# Fitting a nanobody to a helical face of MntR

How can a binder cover greasy side chains when charges of either sign lie right beside them? This site on MntR, a bacterial transcriptional regulator, poses that problem: its helices mix tyrosine, methionine and phenylalanine with acidic and basic residues. Every structure and binding outcome here is computed, not measured.

Target sequence: MEKTVPLSENIEDYLETILALQTQNTVARSKDIAEKLDIKRGSVTGMLKKLAARKLINYEPYGYVTLTPEGEKIAKKIEYRHMVLKDFLFRILEVDEARADETACRMEHAMDSQSFKKFVAFIATLDACPYRKQGID

Starting nanobody: QVQLQESGGGLVQAGGSLRLSCAASGSISSFSLMGWYRQAPGKQREFVAISASRLPKYAGSVKGRFTISRDNAKNTVYLQMNSLEPEDTAVYYCNVVTEDDEYWGQGTQVTVSA

Numbering runs sequentially along each chain, not by an antibody scheme. At the start, the binder's CDR1 lies against target Y80, M83, V84 and I123, its CDR2 spans target E79 to R91, and its CDR3 meets target Y80, F116 and K117. Each mutant is made from, and compared with, the incumbent, the best design so far.

## 1. V97R

Might V97R be expected to bind MntR more poorly? No, it is predicted to bind better, and it becomes the incumbent.

The CDR3 valine rests on target Y80. Arginine instead lies along target K76, hydrogen-bonds to its backbone and forms a salt bridge with target E79. Its reach and charge probably explain the gain. Among other shifts, binder T98 settles against target Y80, while binder E99 loses a backbone hydrogen bond there.

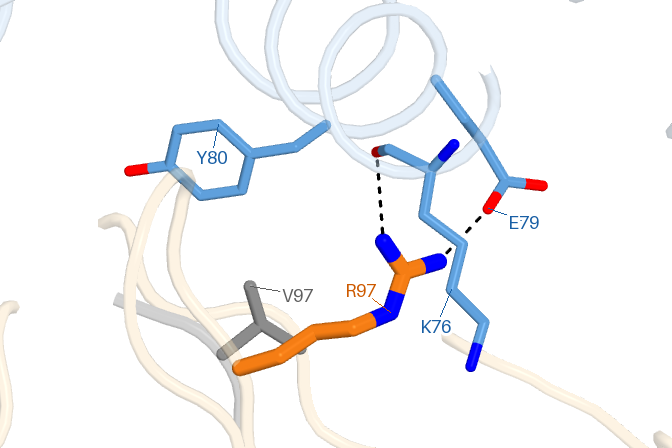
V97R, with the old side chain in gray, the new one in orange, and target K76, E79 and Y80 in blue. Only one of the repeated predictions is pictured each time, with dashes for its possible hydrogen bonds; the text follows the consensus of the predictions, so the two can differ.

## 2. R54K+R97N

Does R54K+R97N reduce predicted binding? Yes, it does, so the V97R design stays.

In CDR2, K54 keeps the arginine's backbone hydrogen bond to target D87 and its contact with target R91. In CDR3, N97 gives up target K76 and E79 and only grazes target Y80. Shortening that side chain looks the likelier cause, though the swaps are not separated.

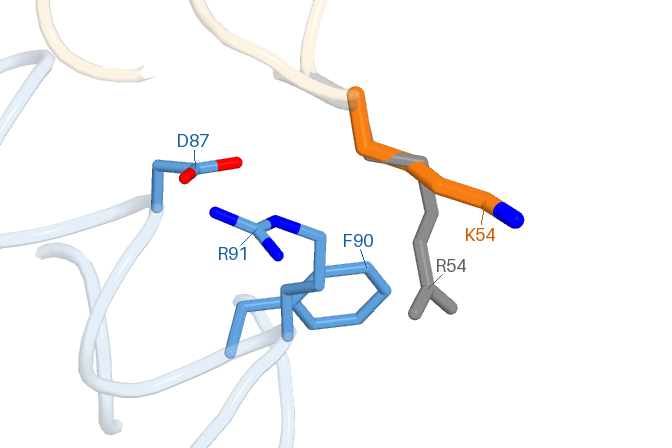
R54K beside target D87, F90 and R91.

## 3. L33D

Is L33D likely to gain or lose affinity? It is predicted to lose a great deal.

The CDR1 leucine sits against target Y80 and M83. The mutant cannot be placed reliably, so its contacts are unknown, but pressing a carboxylate against these largely nonpolar groups would plausibly be costly.

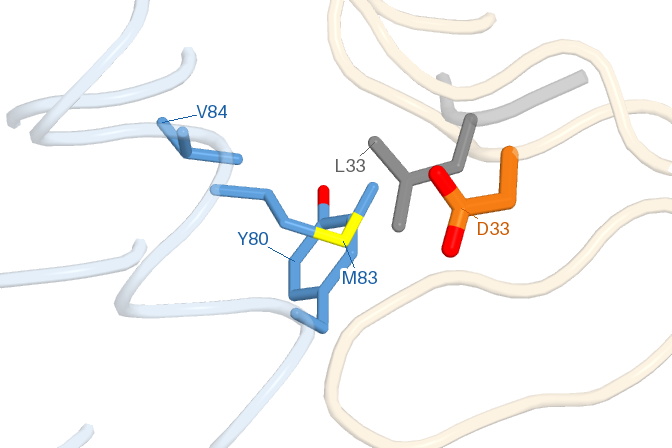
L33D with target Y80, M83 and V84.

## 4. E99H

Can you tell me whether E99H improves or worsens binding? Neither: it is modelled as neutral and is not kept.

The CDR3 glutamate forms salt bridges with target R81 and K117. Histidine loses these but rests against target Y80, F116 and K117, with a backbone hydrogen bond to that tyrosine. Binder S29 and S30 also gain hydrogen bonds to target D127, so gains may offset losses.

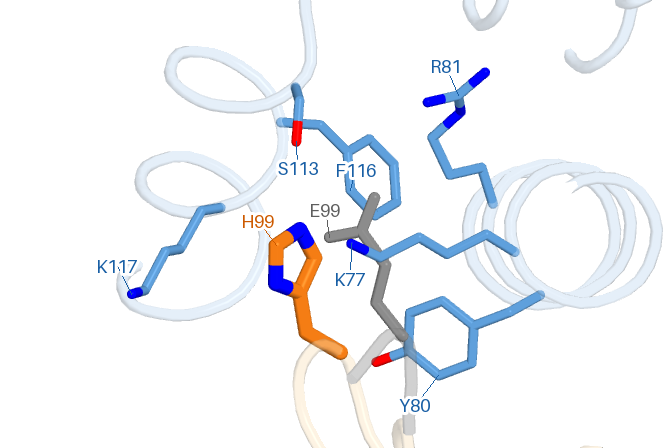
E99H among target K77, Y80, R81, F116 and K117.

## 5. S30V

Might S30V bind more poorly? No, similar binding is expected, and the incumbent stands.

The CDR1 serine only brushes target A124 and D127, and valine just skims the latter. With so little contact, there seems little to win or lose.

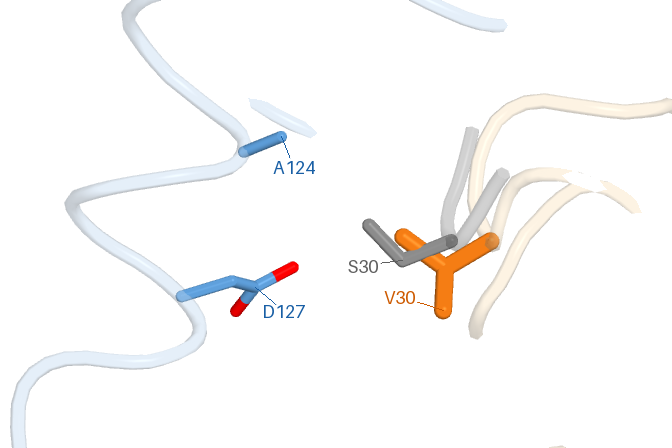
S30V near target A124 and D127.

## 6. A52S

Does A52S reduce binding? No, predicted binding holds, though the swap is not adopted.

Serine keeps the CDR2 alanine's contact with target D87 and adds a hydrogen bond to it. That bond may merely repay the cost of taking water away from the hydroxyl and the carboxylate.

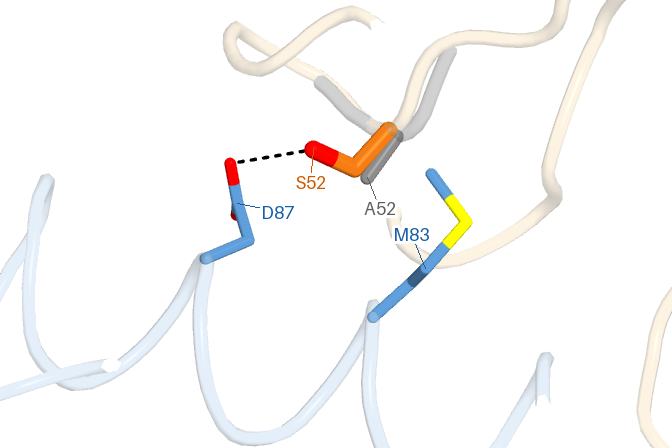
A52S beside target M83 and D87.

## 7. R54I+D100A

Should R54I+D100A gain or lose affinity? Probably neither, by the prediction, so the incumbent remains.

Binder I54 retains the backbone hydrogen bond to target D87 and touches target F90 as well as R91. In CDR3, A100 forfeits the aspartate's salt bridges with target K77 and K117. Either those bridges are worth little or the added nonpolar contact compensates.

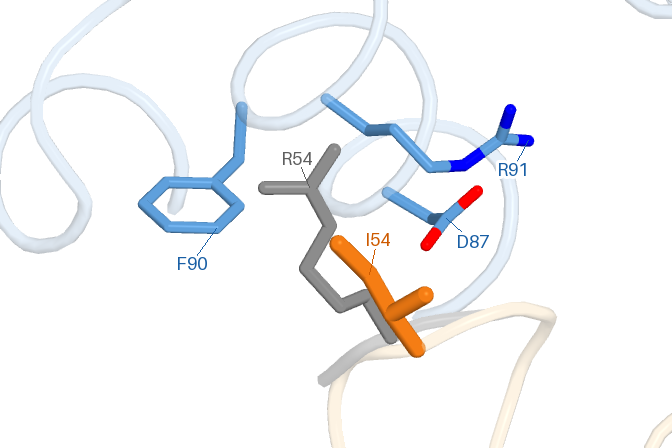
R54I with target D87, F90 and R91.

## 8. S53I+R97N

Does S53I+R97N improve or worsen binding? It worsens predicted binding and is dropped.

In CDR2, I53 stays against target R91 but cannot make the serine's hydrogen bond to it. Binder N97 again lacks the arginine's links to target K76 and E79. Either loss could contribute, though the parallel with mutant 2 points toward R97N.

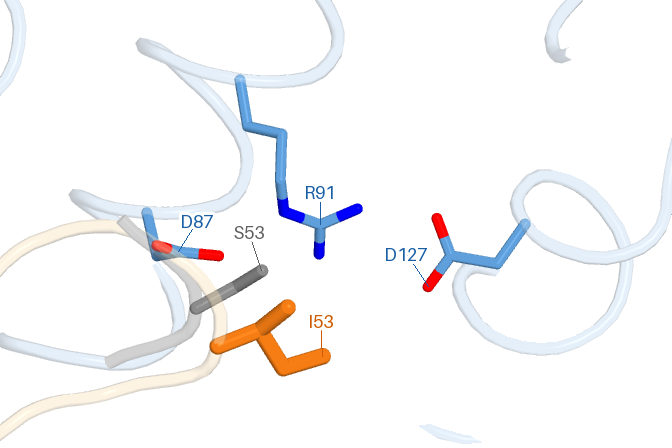
S53I near target D87, R91 and D127.

## 9. L33F+D100S

Might L33F+D100S be expected to bind more poorly? Yes, much poorer binding is expected.

Binder F33 still meets target Y80 and M83, while S100 loses the salt bridges to target K77 and K117. Mutant 7 tolerates losing those bridges, so suspicion falls on the ring, which may fit badly where leucine sits. The contacts alone do not explain so large a drop.

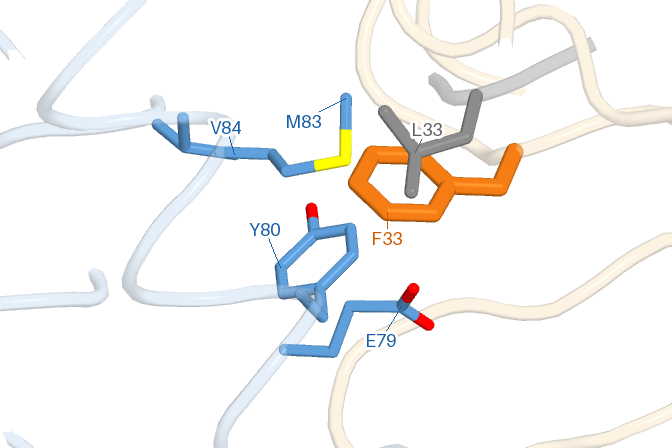
L33F among target E79, Y80, M83 and V84.

## 10. L33F+R97K

Does L33F+R97K reduce binding? Yes, predicted binding falls sharply.

In the incumbent, L33 covers target Y80 and M83, and R97 engages target K76 and E79. The mutant yields no dependable arrangement to compare. Because L33F also appears in mutant 9, this result cannot tell us whether lysine alone could replace arginine.

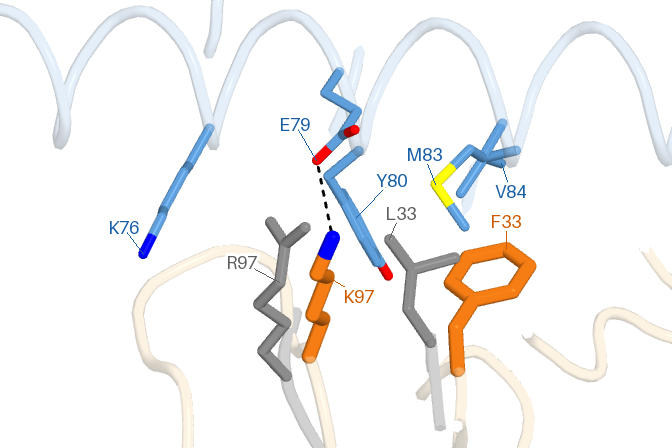
L33F+R97K with target K76, E79, Y80, M83 and V84.

## 11. S30F+R97N

Is S30F+R97N likely to gain or lose affinity? A large loss is predicted.

Binder F30 leans on target D127, which serine scarcely reaches. Binder N97 merely skirts target K76 and Y80, without the bridge to target E79. Salt bridges from binder E99 to target K117 and from binder D100 to target K77 also disappear. A loosened CDR3 is a plausible cause, but F30 may share the blame.

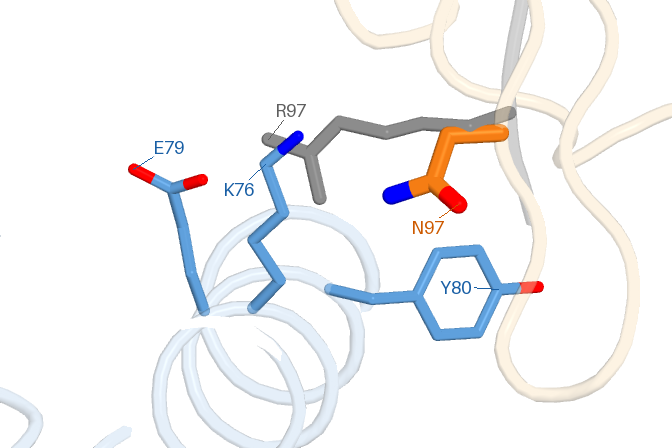
R97N beside target K76, E79 and Y80.

## 12. R54L+E102D

Can you tell me whether R54L+E102D helps or hurts binding? It looks neutral in the prediction and is not carried forward.

Like isoleucine, binder L54 keeps the backbone hydrogen bond to target D87 and lies against target F90 and R91. In CDR3, the shorter D102 loses the glutamate's salt bridge to target K76. The effects may be small, or may cancel.

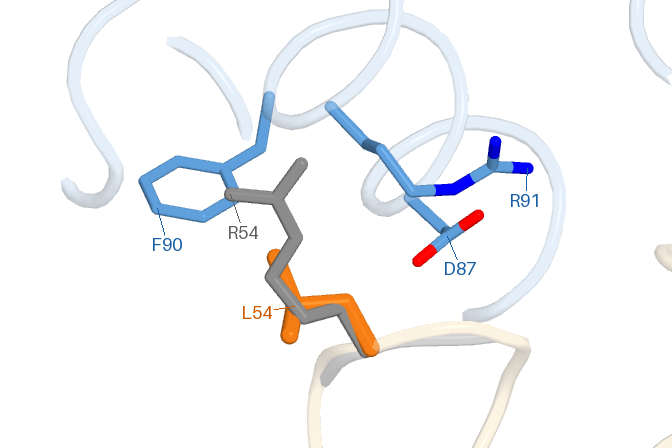
R54L near target D87, F90 and R91.

## 13. F31L+S53I

Might F31L+S53I bind more poorly? No, better binding is predicted, and both swaps join V97R in the new incumbent.

In CDR1, L31 keeps the backbone hydrogen bond to target Y80 and contact with target V120 and I123, but lets go of target V84 and A124. Binder I53 touches target R91 without the serine's hydrogen bond, and binder L55 gains a backbone hydrogen bond to target D87. The loops may seat more comfortably, but the contacts offer no clear explanation, and neither swap can claim the credit alone.

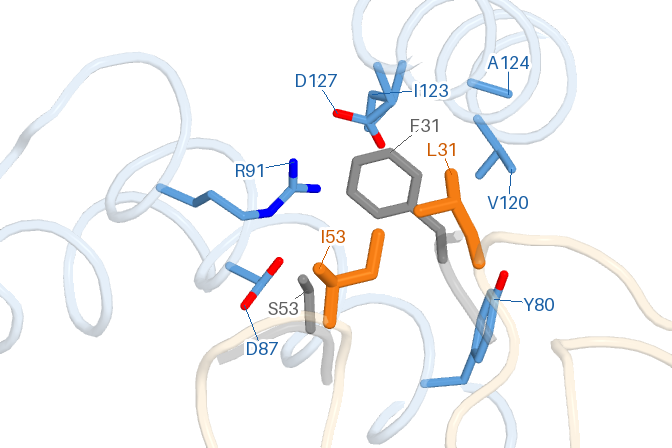
F31L+S53I among target Y80, D87, R91, V120, I123 and A124.

## 14. L31E

Does L31E reduce binding? No, computed binding holds, and L31 stays in the incumbent.

Glutamate preserves the backbone hydrogen bond to target Y80 and the contact with target V120 and I123. Its carboxylate pairs with target R91 but also approaches target D127, so attraction and repulsion may roughly balance.

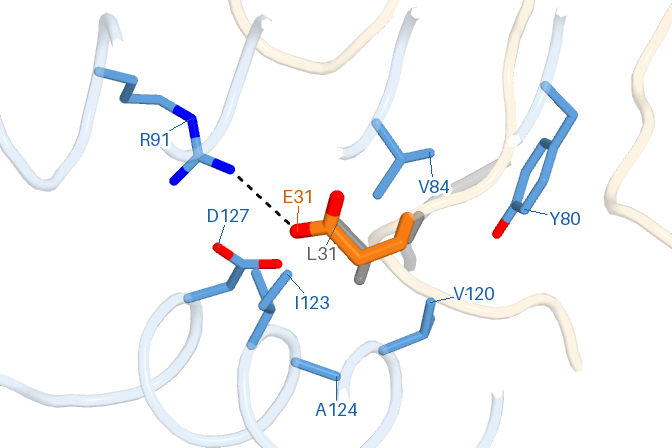
L31E with target Y80, R91, V120, I123 and D127.

## 15. I53Y

Would I53Y gain or lose affinity? Likely neither: predicted affinity holds, and isoleucine is retained.

Tyrosine rests on target R91 as isoleucine does, suggesting that this position has room for a larger side chain. New contacts from binder S30 to target D127 and binder L31 to target V84 bring no evident benefit.

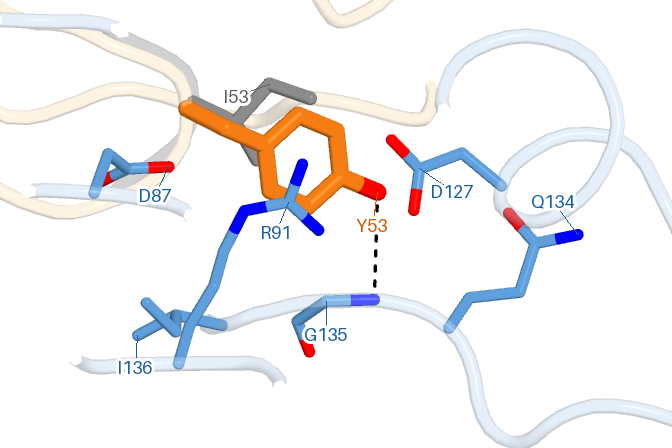
I53Y near target D87, R91 and D127.

## 16. A52S

Does A52S improve or worsen binding in the present incumbent? Neither: it is again modelled as neutral and left aside.

Serine adds its hydrogen bond to target D87, while binder L55 loses its backbone bond to the same residue. The aspartate may simply be exchanging partners.

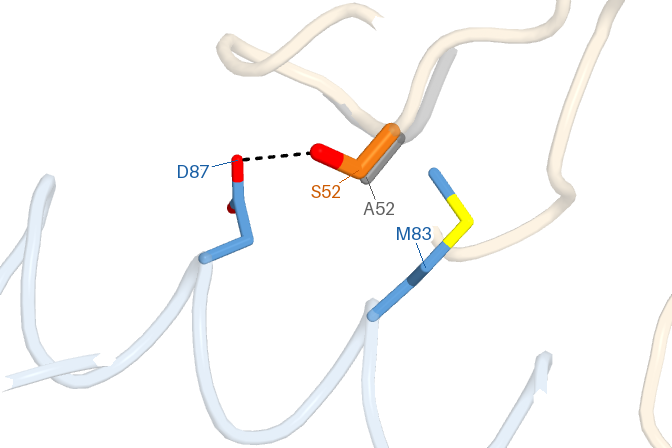
A52S with target M83 and D87.

## 17. L55R+Y58W

Might L55R+Y58W be expected to bind more poorly? Yes, far poorer binding is predicted.

In CDR2, L55 nestles among target K86, D87, F90 and E97, whereas arginine hardly reaches the last two. Binder Y58 only brushes target T23, and tryptophan finds no lasting contact. Binder I50 also leaves target M83. Losing the leucine's fit seems the likelier cause, though the tryptophan is not tested alone.

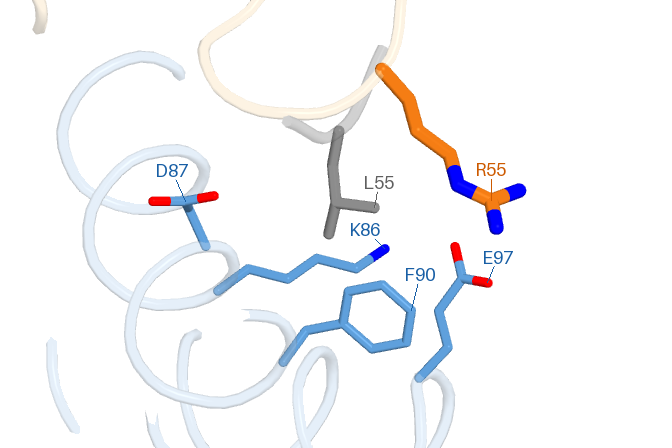
L55R among target K86, D87, F90 and E97.

## 18. S51W

Does S51W reduce binding? Yes, it greatly reduces predicted binding.

The CDR2 serine has only glancing contact with target M83, and tryptophan makes no consistent contact with MntR. Its neighbours shift: binder I50 loses target M83, binder A52 moves from target D87 to M83, and binder I53 moves from target R91 to V84. The bulky ring probably displaces the loop.

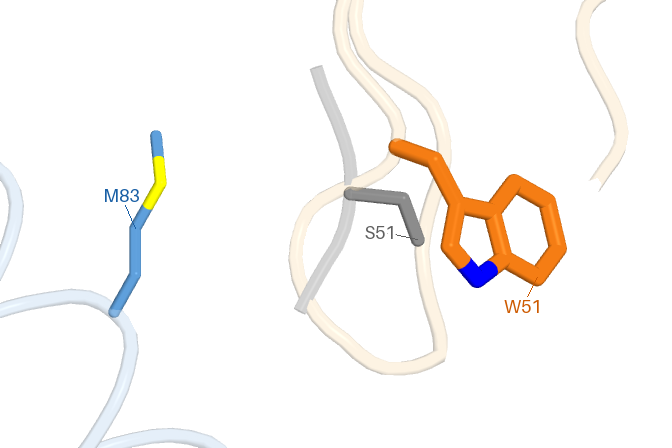
S51W beside target M83.

## Which design comes out ahead?

The best design is V97R+F31L+S53I, from mutant 13. It is predicted to bind far better than the starting nanobody, and its interface is modelled with confidence.

Final sequence: QVQLQESGGGLVQAGGSLRLSCAASGSISSLSLMGWYRQAPGKQREFVAISAIRLPKYAGSVKGRFTISRDNAKNTVYLQMNSLEPEDTAVYYCNVRTEDDEYWGQGTQVTVSA

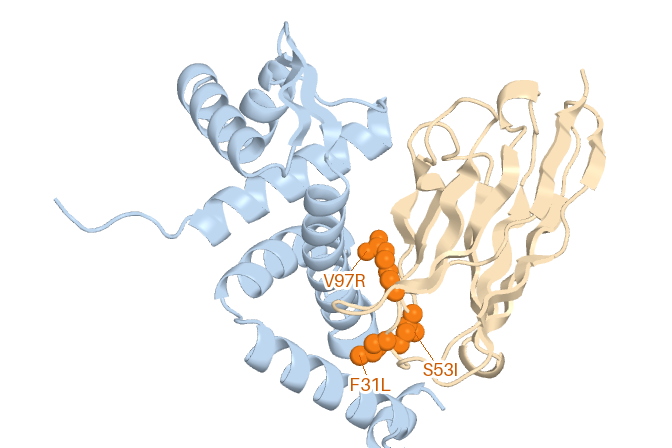
The final complex, with MntR in pale blue, the nanobody in pale orange, and the V97R, F31L and S53I side chains as orange spheres.

## What does this target want from a binder?

The predictions favor a closely fitted nonpolar centre, with binder L33 against target Y80 and M83, binder I50 on target M83, and binder L55 beside target K86 and F90. Next to it they favor a long, positive side chain at binder position 97, where arginine reaches target E79 and the backbone of target K76. V97R is the only swap predicted to help on its own. Binder K57 also pairs with target E79.

Leucine at binder position 31 and isoleucine at 53 are favored as a pair, though glutamate at 31 or tyrosine at 53 does about as well. Binder position 30 accepts valine, 52 accepts serine, and 54 appears to accept aliphatic side chains while keeping its backbone bond to target D87. Binder E99, D100 and E102 meet the target's basic residues, yet each can be replaced in a mutant whose predicted binding holds.

The predictions argue against aspartate at binder position 33 and tryptophan at 51. Less firmly, since these swaps come only in combinations, they also disfavor phenylalanine at 33, asparagine at 97, and L55R+Y58W. Overall, they favor preserving the central fit and the seating of CDR2 over simply adding hydrogen bonds.